Side-chain swaps in an antibody Fv modelled against HisH

The starting design was an antibody Fv set against HisH, a subunit of imidazole glycerol phosphate synthase, from Pseudomonadota. All structures and outcomes here were computed, and none was measured at the bench.

Target: MNIGVLNYGMGNIKSVLNAIDAVGYDAHVVAAAEQLAELTHLIIPGVGAFGNAMANLASAALLEAIHDHVQQGRPLMGVCLGMQLLATQGEEGGVNAGLDLIPGVVRHLEVDAPVPHVGWNALIHHQEHPIFQGVKKHVDFYFVHSYYFAAQDRRHVIAETEYGASFPVVVGRDNIVGVQFHPEKSQDNGLKILENFCEWDGRC

Starting design: VH: EVQLVQSGAEVKKPGESLKISCKASGYDFFVHFMGWVRQMPGKGLEWMGIIGPANLKTRYSPSFQGQVTISADKSISTAYLQWSSLKASDTAMYYCARQDEFNFSFAYWGQGTLVTVSS VL: DIQMTQSPSSLSASVGDRVTITCQASQDVLNDLNWYQQKPGKAPKLLIYDTDDLATGVPSRFSGSGSGTDFTLTISSLQPEDIATYYCQQEKSGPYFTFGQGTKVEIK

Here is the predicted structure of the unmutated complex.
């Protein structure tokens, strides 16, 4: 088993690595295309702007390696910014093409509540998924974001949350899953999400 | 220039109500958590509870649940700590402190409000 | 429910000594551990966040280390202005935070 956490200059590496270690798995930092080819599991973390992230991925020549990982049926998880990058495009910092792994557009939250969405909040589950094995339905996860993944196809929406309106916060397709919350900051339930991902073979 | 300015010292009797305040300035009140910390005379720090930035939801330490009320007035960037019926054991220094939304550290503290409750 | 236990409760040391203070969590808190200094009559001051990151303006003689359940605050060369009580605080169980009971540091 070879679990990689992608360093593409958008941070949130140390917390994710520590969380994976705490659940009994070894993960390491990867930053080059040849390192991705050896992985069984890929995690794309990060905080910050969608456009900067995509520019960094392109300048590091990582786009094809990420797509190859997915095409070989190997599990991929996007966390916070990393979830958003799974989209067709994003509107933060101008309109930028995303990884185009799950059809959708990343848009600014336009809700009857203050933005950014900061705090602990529960999920509204629409579908089962292996990452939720052994996780109770009404537990809280930690959110801090101003943009959300407007999924084109509702079949890719695994869970939503309520914050002035309902919007997707867990998306998935085949061997790809993305979470808007920070599992590494969401106590034992967040750690269980990461453990389940490490144990997932990419099949639903 | 983040500043947290607390209301002045209070001398009260058991059974009386009290509301102390913490006025925030130099930052966006809607983006950061506010916590309350008790320090009994000669004792350590005790986290009492937190109020969320946007929705003003509160969470309390189990030791303080039902004992105090944390609230805020967004229009004047002020958080409050309130007792409906004080006890002598409430004699302490009370601090407000702004908590970081990523690491939850208390980087900014009020000057403290000394509350003395005696017969 | 995460209890934080500091050791020792108090200590005396000479100027220039290396001082270590330990903090033990009742459960794994990952790297989610902060340290504070409180001088007599003053509000607490943040020293270290996320185990080993120095807060702005904190002298480099202060350092933090550890992970999981066992953490250490180190003062590499004790100075007279370091007379204070030091507290650890876990942030892993947010919103339910807890402080250690404190360690008082004095000069011999």
């Amino acid at each position: 088993m070879n679990i990689g956490v992608l360093n593409y200059g958008m941070g949130n590496i140390k917390s994710v690595l520590n969380a994976i270690d705490a659940v009994g798995y070894d993960a390491h930092v990867v930053a080059a295309a040849e390192q991705l080819a050896e992985l069984t599991h890929l995690i794309i973390p990060g905080v910050g702007a969608f456009g900067n992230a995509m520019a960094n991925l392109a300048s590091a020549a990582l786009l094809e390696a990420i797509h190859d990982h997915v095409q070989q049926g190997r599990p991929l998880m996007g966390v916070c910014l990393g979830m958003q990058l799974l989209a067709t495009q994003g509107e933060e910092g101008g309109v930028n093409a995303g990884l185009d792994l799950i059809p959708g557009v990343v848009r600014h939250l336009e809700v009857d509540a203050p933005v950014p969405h900061v705090g602990w909040n529960a999920l509204i589950h629409h579908q089962e998924h292996p990452i939720f094995q052994g996780v109770k339905k009404h537990v809280d996860f930690y959110f801090v974001h101003s943009y959300y993944f407007a999924a084109q196809d509702r079949r890719h929406v695994i869970a939503e949350t309520e914050y002035g309106a309902s919007f997707p916060v867990v998306v998935g397709r085949d061997n790809i899953v993305g979470v808007q919350f920070h599992p590494e900051k969401s106590q034992d339930n967040g750690l269980k999400i990461l453990e389940n991902f490490c144990e997932w073979d990419g099949r639903c | 220039e983040v500043q947290l300015v607390q209301s002045g010292a209070e001398v009260k009797k058991p059974g009386e109500s009290l509301k102390i305040s913490c006025k925030a300035s130099g930052y966006d009140f809607f983006v950061h958590f506010m916590g309350w910390v008790r320090q009994m005379p000669g004792k350590g720090l005790e986290w009492m509870g937190i109020i969320g930035p946007a929705n003003l939801k509160t969470r309390y330490s189990p030791s303080f649940q039902g004992q105090v009320t944390i609230s805020a007035d967004k229009s004047i960037s002020t958080a409050y700590l309130q007792w409906s019926s004080l006890k002598a054991s409430d004699t302490a220094m009370y601090y407000c402190a702004r908590q970081d939304e990523f690491n939850f550290s208390f980087a900014y503290w009020g000057q403290g409000t000394l509350v003395t409750v005696s017969s | 429910d995460i209890q934080m236990t500091q050791s020792p409760s108090s200590l005396s040391a000479s100027v220039g000594d290396r001082v270590t203070i330990t903090c033990q969590a009742s459960q794994d808190v990952l790297n989610d551990l902060n340290w504070y200094q409180q001088k007599p009559g003053k509000a607490p001051k943040l020293l270290i966040y996320d185990t080993d990151d120095l807060a702005t303006g904190v002298p480099s003689r202060f350092s933090g280390s550890g992970s999981g359940t066992d953490f250490t605050l180190t003062i590499s060369s004790l100075q007279p202005e370091d007379i204070a009580t030091y507290y650890c605080q876990q942030e892993k169980s947010g919103p339910y935070f807890t402080f250690g009971q404190g360690t008082k540091v004095e000069i011999k």

Numbering is sequential along each chain. The prefixes H: and L: mark the antibody's heavy and light chains, and unprefixed residues belong to the target.

The heavy chain lay across the target's loops. H:F33 and H:F104 rested against W120 and Y142, with H:F33 also reaching V118, and H:R59 formed a salt bridge with D140. The light chain touched W120 through L:P95 and extended to the helices, where L:L30 met A22 and L191. Salt bridges joined L:D52 and L:D53 to K14, L:K92 to D188, and L:D32 to the loop residue K185. Each mutant was built from, and compared with, the best design so far, called the parent sequence.

Mutant 1. If L:L30T + L:G94L were made, binding would probably be compromised. The leucine in CDR-L1 had covered A22 and L191, and the glycine in CDR-L3 had hydrogen-bonded to Q187 through its backbone. The mutant could not be placed reliably on the target, so lost hydrophobic cover and added bulk were only possible causes.

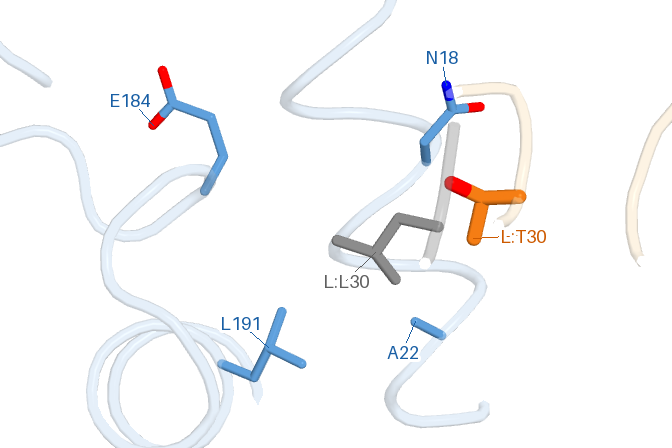
L:L30T near N18, A22, E184 and L191, with the old side chain gray, the new one orange and target residues blue. Here and below, any dashes link polar atoms that lie close in one sampled model; some don't hold up in repeat predictions, and the text doesn't count them.

Mutant 2. What H:E101I + L:K92F did to predicted binding was strengthen it greatly. In CDR-H3, isoleucine kept the glutamate's backbone hydrogen bond to Y142 and added contact with V118. In CDR-L3, phenylalanine gave up the salt bridge to D188, lying instead against Q187 and L191 and bonding to Q187 through its backbone. L:L30 gained A19, while L:D32 lost K185. Burying nonpolar surface may have repaid more than the salt bridges had, though neither swap was tested alone. Both entered the parent sequence.

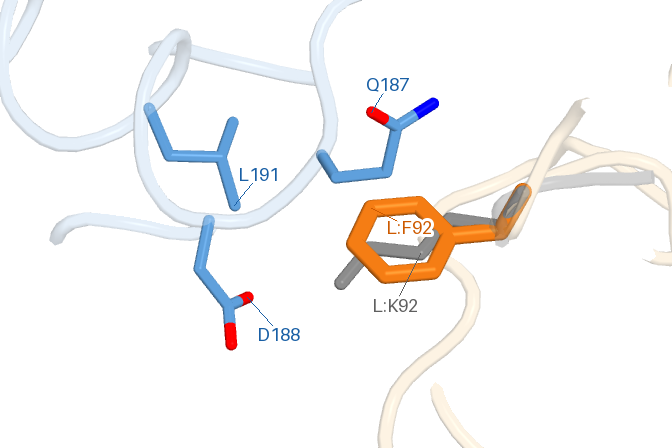
L:K92F beside Q187, D188 and L191.

Mutant 3. H:A54I + L:G94S: a far worse binder, by prediction. Isoleucine extended the CDR-H2 contact from P114 to V118 and Y163. In this parent sequence, the L:G94 backbone bonded to both W120 and Q187. Serine held Q187 but only leaned on W120, and L:F92 lost its backbone bond to Q187. Those losses may have mattered, but hardly explained so large a decline.

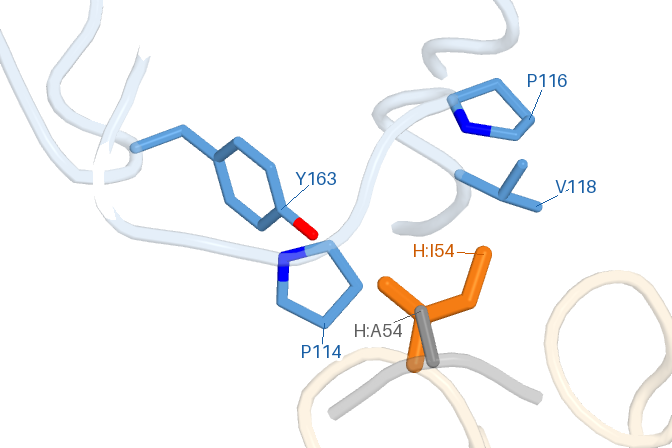
H:A54I among P114, P116, V118 and Y163.

Mutant 4. The H:N103Q + L:G94A change seemed to hurt modelled binding. The CDR-H3 asparagine had no lasting contact, and glutamine merely grazed K185. Alanine at L:94 kept the bond to Q187 but traded the one to W120 for a nonpolar touch, apparently a poor substitute. H:V31 also slipped off P116.

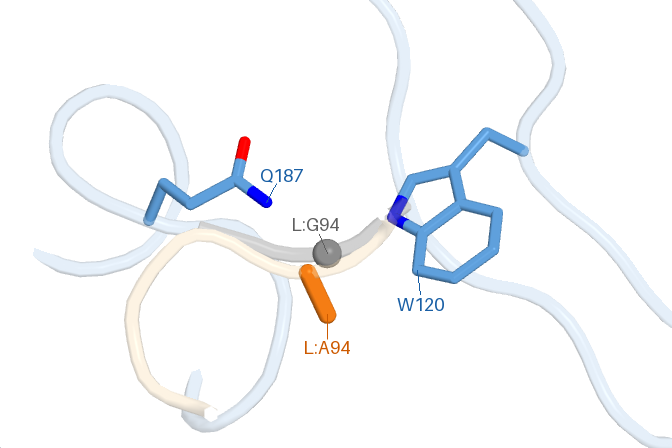
L:G94A beside W120 and Q187.

Mutant 5. Against the target, the H:F33V + H:I101H + L:F92L mutant was predicted to perform far worse than the parent sequence. The original residues had covered V118, W120, Y142, Q187 and L191, and no dependable arrangement emerged without them. Shrinking both aromatic side chains and making H:101 more polar plausibly removed too much hydrophobic surface.

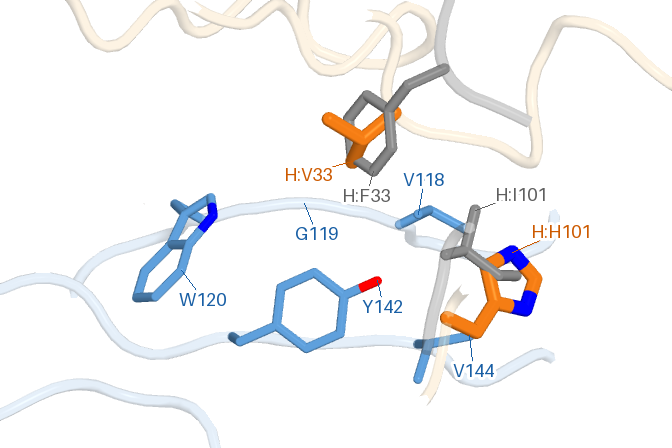
H:F33V and H:I101H with V118, G119, W120, Y142 and V144.

Mutant 6. The H:H32Y + H:G52V + H:A54I mutant bound the target better, probably. H:32 stayed out of contact, but in CDR-H2 valine reached V118 where glycine had touched nothing, and isoleucine added P116 to the alanine's P114. H:I50 met W120, and H:N55 and H:R59 bonded to the backbone of V118 and W120, respectively. In exchange, H:V31 left P116, H:I101 left V118, and L:D50 lost a backbone bond to K14. CDR-H2 as a whole appeared to fit more closely, and H:A54I, also present in mutant 3, was evidently acceptable in this company. All three swaps were carried forward.

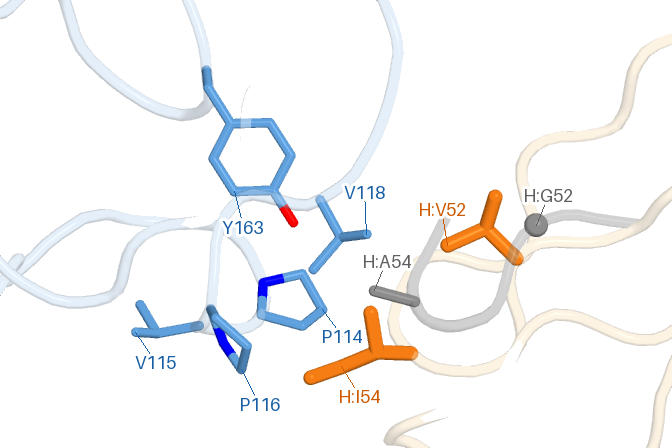
H:A54I and H:G52V with P114, V115, P116, V118 and Y163.

Mutant 7. If H:F106A + L:G94P were made, binding would probably be impaired. H:106 touched the target in neither form. Proline, which has no backbone NH, lay against W120 without the glycine's bonds to W120 and Q187. L:P95 and L:F97 lost W120, and H:R59 exchanged its hydrogen bond there for simple contact, although L:F92 gained a backbone bond to Q187. Disturbance around the tryptophan was a likely cost.

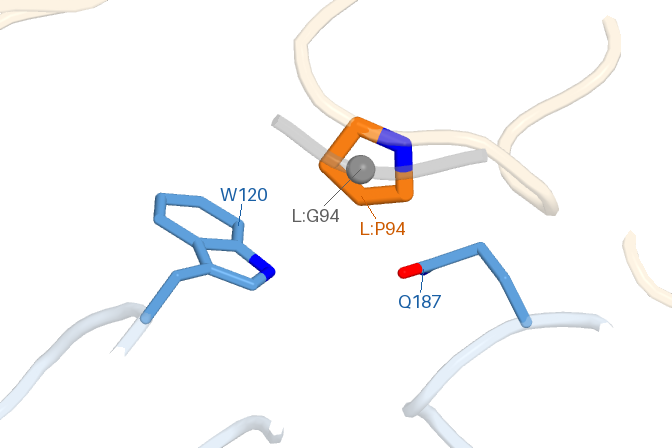
L:G94P beside W120 and Q187.

Mutant 8. What H:N103T + L:G94S did to predicted binding was leave it about as it was. Threonine, like asparagine, stayed clear of the target. Serine this time hydrogen-bonded to W120 as well as Q187 and the K185 backbone, while L:F97 lost W120. The small hydroxyl side chain seemed to replace what glycine had supplied without improving on it, and the parent sequence stood.

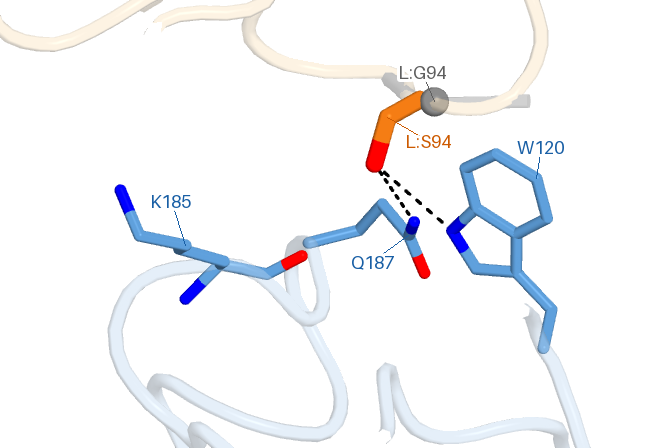
L:G94S with W120, K185 and Q187.

Mutant 9. H:I50Y + L:P95I: a far worse binder in the prediction. Both original residues had rested on W120. The new isoleucine still did, but tyrosine only brushed it. H:F33 lost W120 too, and H:R59 lost both its bond to the W120 backbone and its salt bridge to D140. New contacts with V115, V144 and K185 did not compensate. A bulkier H:50 or a less rigid CDR-L3 may have spoiled the fit around the tryptophan.

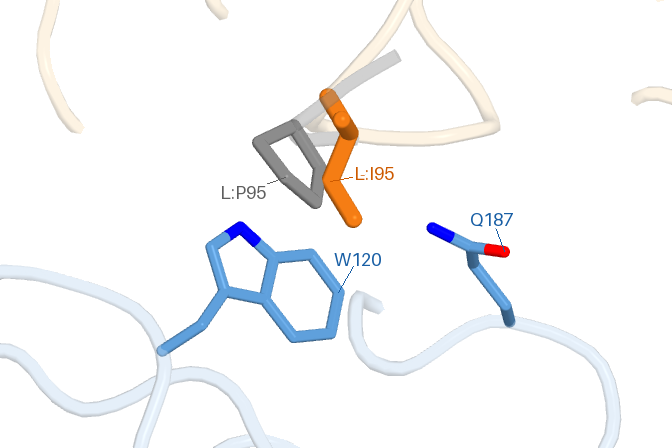
L:P95I beside W120 and Q187.

Mutant 10. The H:V31S + H:A107D change seemed to help computed binding. Neither position, in CDR-H1 and CDR-H3 respectively, held a persistent contact before or after, so the interface offered no explanation. An indirect effect on loop shape was conceivable. Both swaps joined the parent sequence.

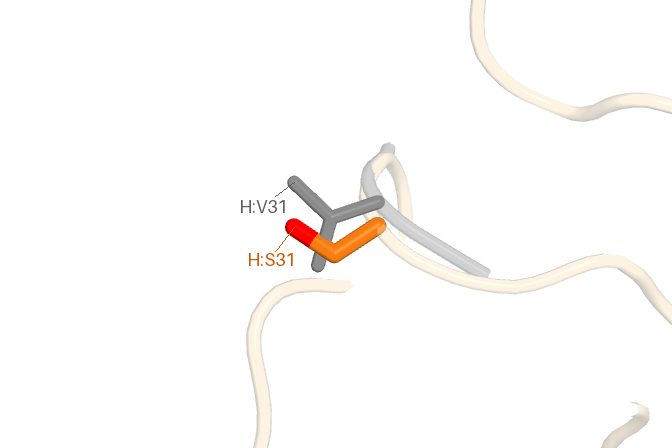
H:V31S, with no target residue close enough to be drawn.

Mutant 11. Against the target, the H:F33Y + L:L30W + L:G94F mutant was predicted to perform far worse than the parent sequence. Each swap enlarged a residue already in contact: H:F33 with V118, W120 and Y142, L:L30 with A19, A22 and L191, and L:G94 with W120 and Q187. Crowding was a reasonable guess, but the mutant found no trustworthy placement from which to judge.

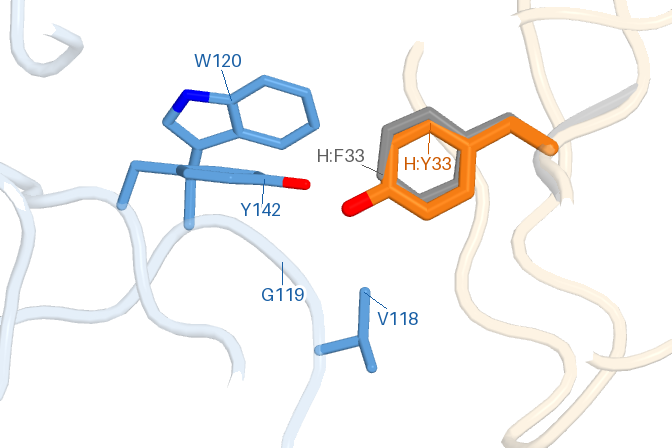
H:F33Y laid onto the earlier design's pose, with V118, G119, W120 and Y142.

Mutant 12. The L:T51A + L:G94S mutant bound the target about equally, probably. L:51, in CDR-L2, was out of contact either way. Serine again bonded to W120, Q187 and the K185 backbone. Its level results here and in mutant 8, unlike mutant 3, coincided with keeping a hydrogen bond to W120, which suggested that this bond mattered. Neither swap was retained.

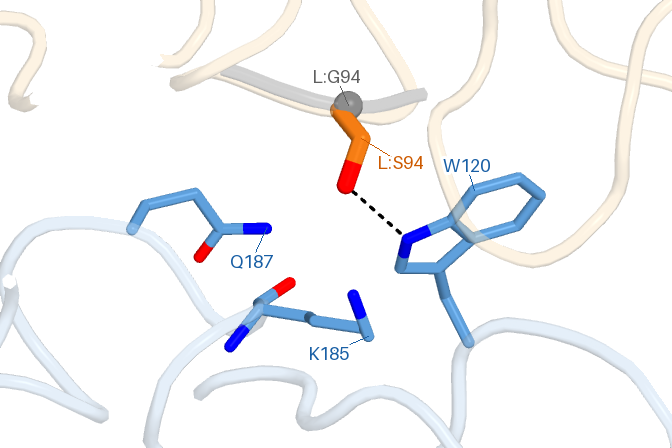
L:G94S with W120, K185 and Q187.

Mutant 13. If H:F33V + L:D52E were made, binding would probably be compromised. Glutamate preserved the aspartate's salt bridge to K14, and L:F92 gained contact with D188. Valine, however, reached none of V118, W120 and Y142, making loss of the CDR-H1 ring the likelier cause.

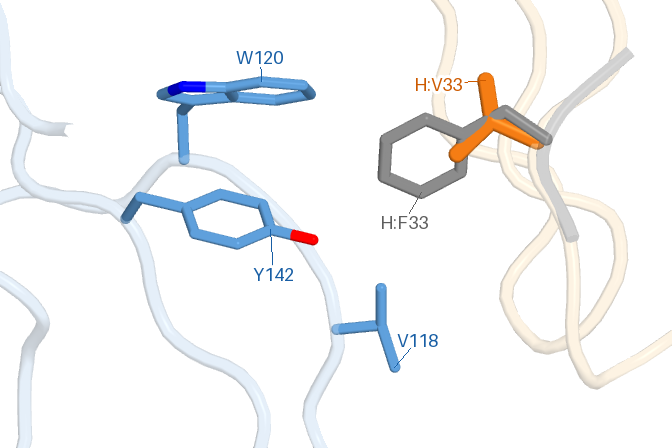
H:F33V with V118, W120 and Y142.

Mutant 14. What H:N103T + L:F92Y + L:G94P did to predicted binding was weaken it. H:103 remained out of contact. Tyrosine kept the phenylalanine's hold on Q187 and L191 and added hydrogen bonds to Q187 and D188, and L:D50 regained K14. Yet proline lost the glycine's contacts, L:P95 left W120, and H:R59 touched W120 without bonding to it. The losses echoed mutant 7 and cast suspicion on the proline.

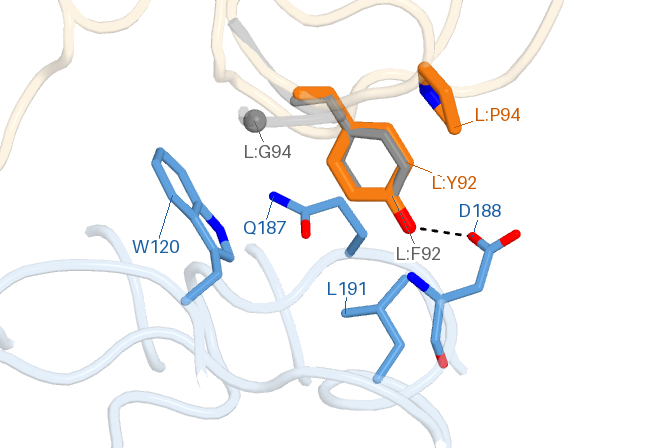
L:F92Y and L:G94P with W120, Q187, D188 and L191.

Mutant 15. L:F92Y + L:G94P: a worse predicted binder. Tyrosine touched Q187 and bonded to D188 but lost L191, while proline lay against W120 and Q187 without the glycine's hydrogen bonds. L:P95, H:R59 and L:D50 shifted as in mutant 14. That decline therefore had not required H:N103T, though the tyrosine's own effect remained unresolved.

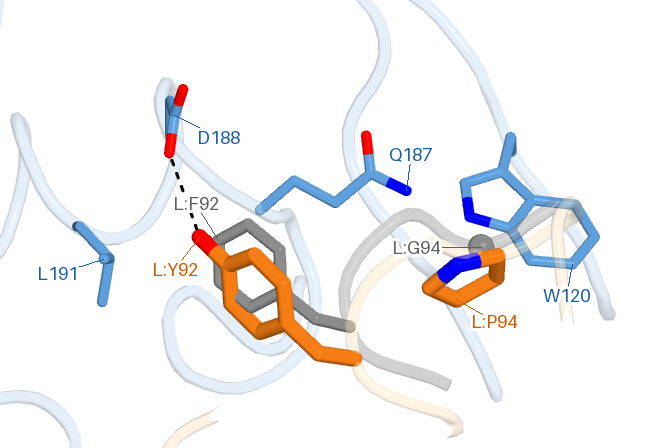
L:F92Y and L:G94P beside W120, Q187, D188 and L191.

Mutant 16. The H:F33V + L:L30G change seemed to hurt modelled binding severely. Valine again fell short of V118, W120 and Y142, and glycine abandoned the leucine's contacts with A19, A22 and L191. The decline exceeded that of mutant 13, which shared H:F33V, suggesting that the leucine provided an anchor of its own.

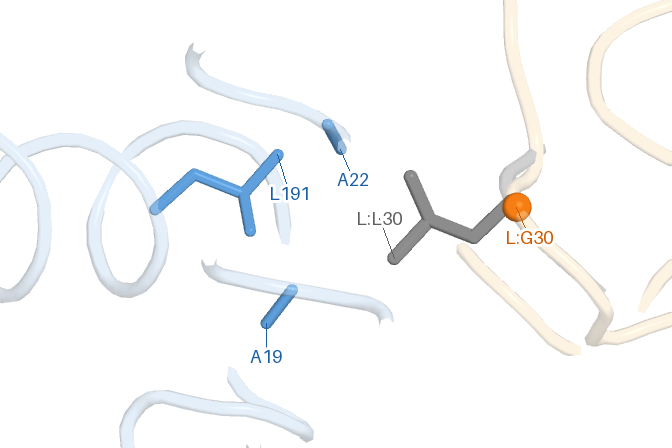
L:L30G with A19, A22 and L191.

The best design was mutant 10, carrying H:V31S + H:H32Y + H:G52V + H:A54I + H:E101I + H:A107D + L:K92F. Its interface was modelled with confidence, and it was predicted to bind far better than the starting design.

Final design: VH: EVQLVQSGAEVKKPGESLKISCKASGYDFFSYFMGWVRQMPGKGLEWMGIIVPINLKTRYSPSFQGQVTISADKSISTAYLQWSSLKASDTAMYYCARQDIFNFSFDYWGQGTLVTVSS VL: DIQMTQSPSSLSASVGDRVTITCQASQDVLNDLNWYQQKPGKAPKLLIYDTDDLATGVPSRFSGSGSGTDFTLTISSLQPEDIATYYCQQEFSGPYFTFGQGTKVEIK

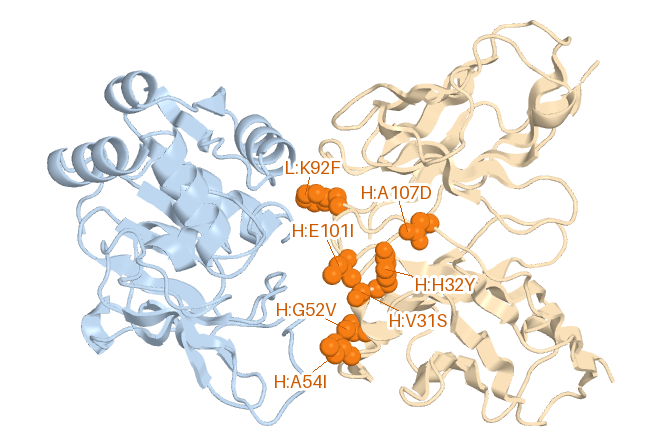
The final complex, with the target pale blue, the binder pale orange and side chains that differ from the start as orange spheres.

The predictions favored a binder that enclosed W120 and its neighbors, with phenylalanine at H:33 and H:104 against W120 and Y142, H:I50 and L:P95 alongside, and branched nonpolar residues at H:52 and H:54 against V118 and P116. L:94 was best kept small and able to hydrogen-bond to W120 and Q187, as glycine or, in the later parent sequences, serine. Around L191, they favored leucine at L:30 and phenylalanine at L:92, the latter having arrived together with H:I101, whose backbone bonded to Y142. The best design also kept H:R59 paired with D140 and acidic residues at L:52 and L:53 facing K14, though these charges were never removed to test their worth.

The predictions disfavored mutants that replaced H:F33 or L:L30, put proline or another nonpolar side chain at L:94, or altered H:I50 and L:P95 together. Since swaps always came in groups, these preferences remained inferences, but extra contacts elsewhere repeatedly failed to make up for a disturbed fit around W120.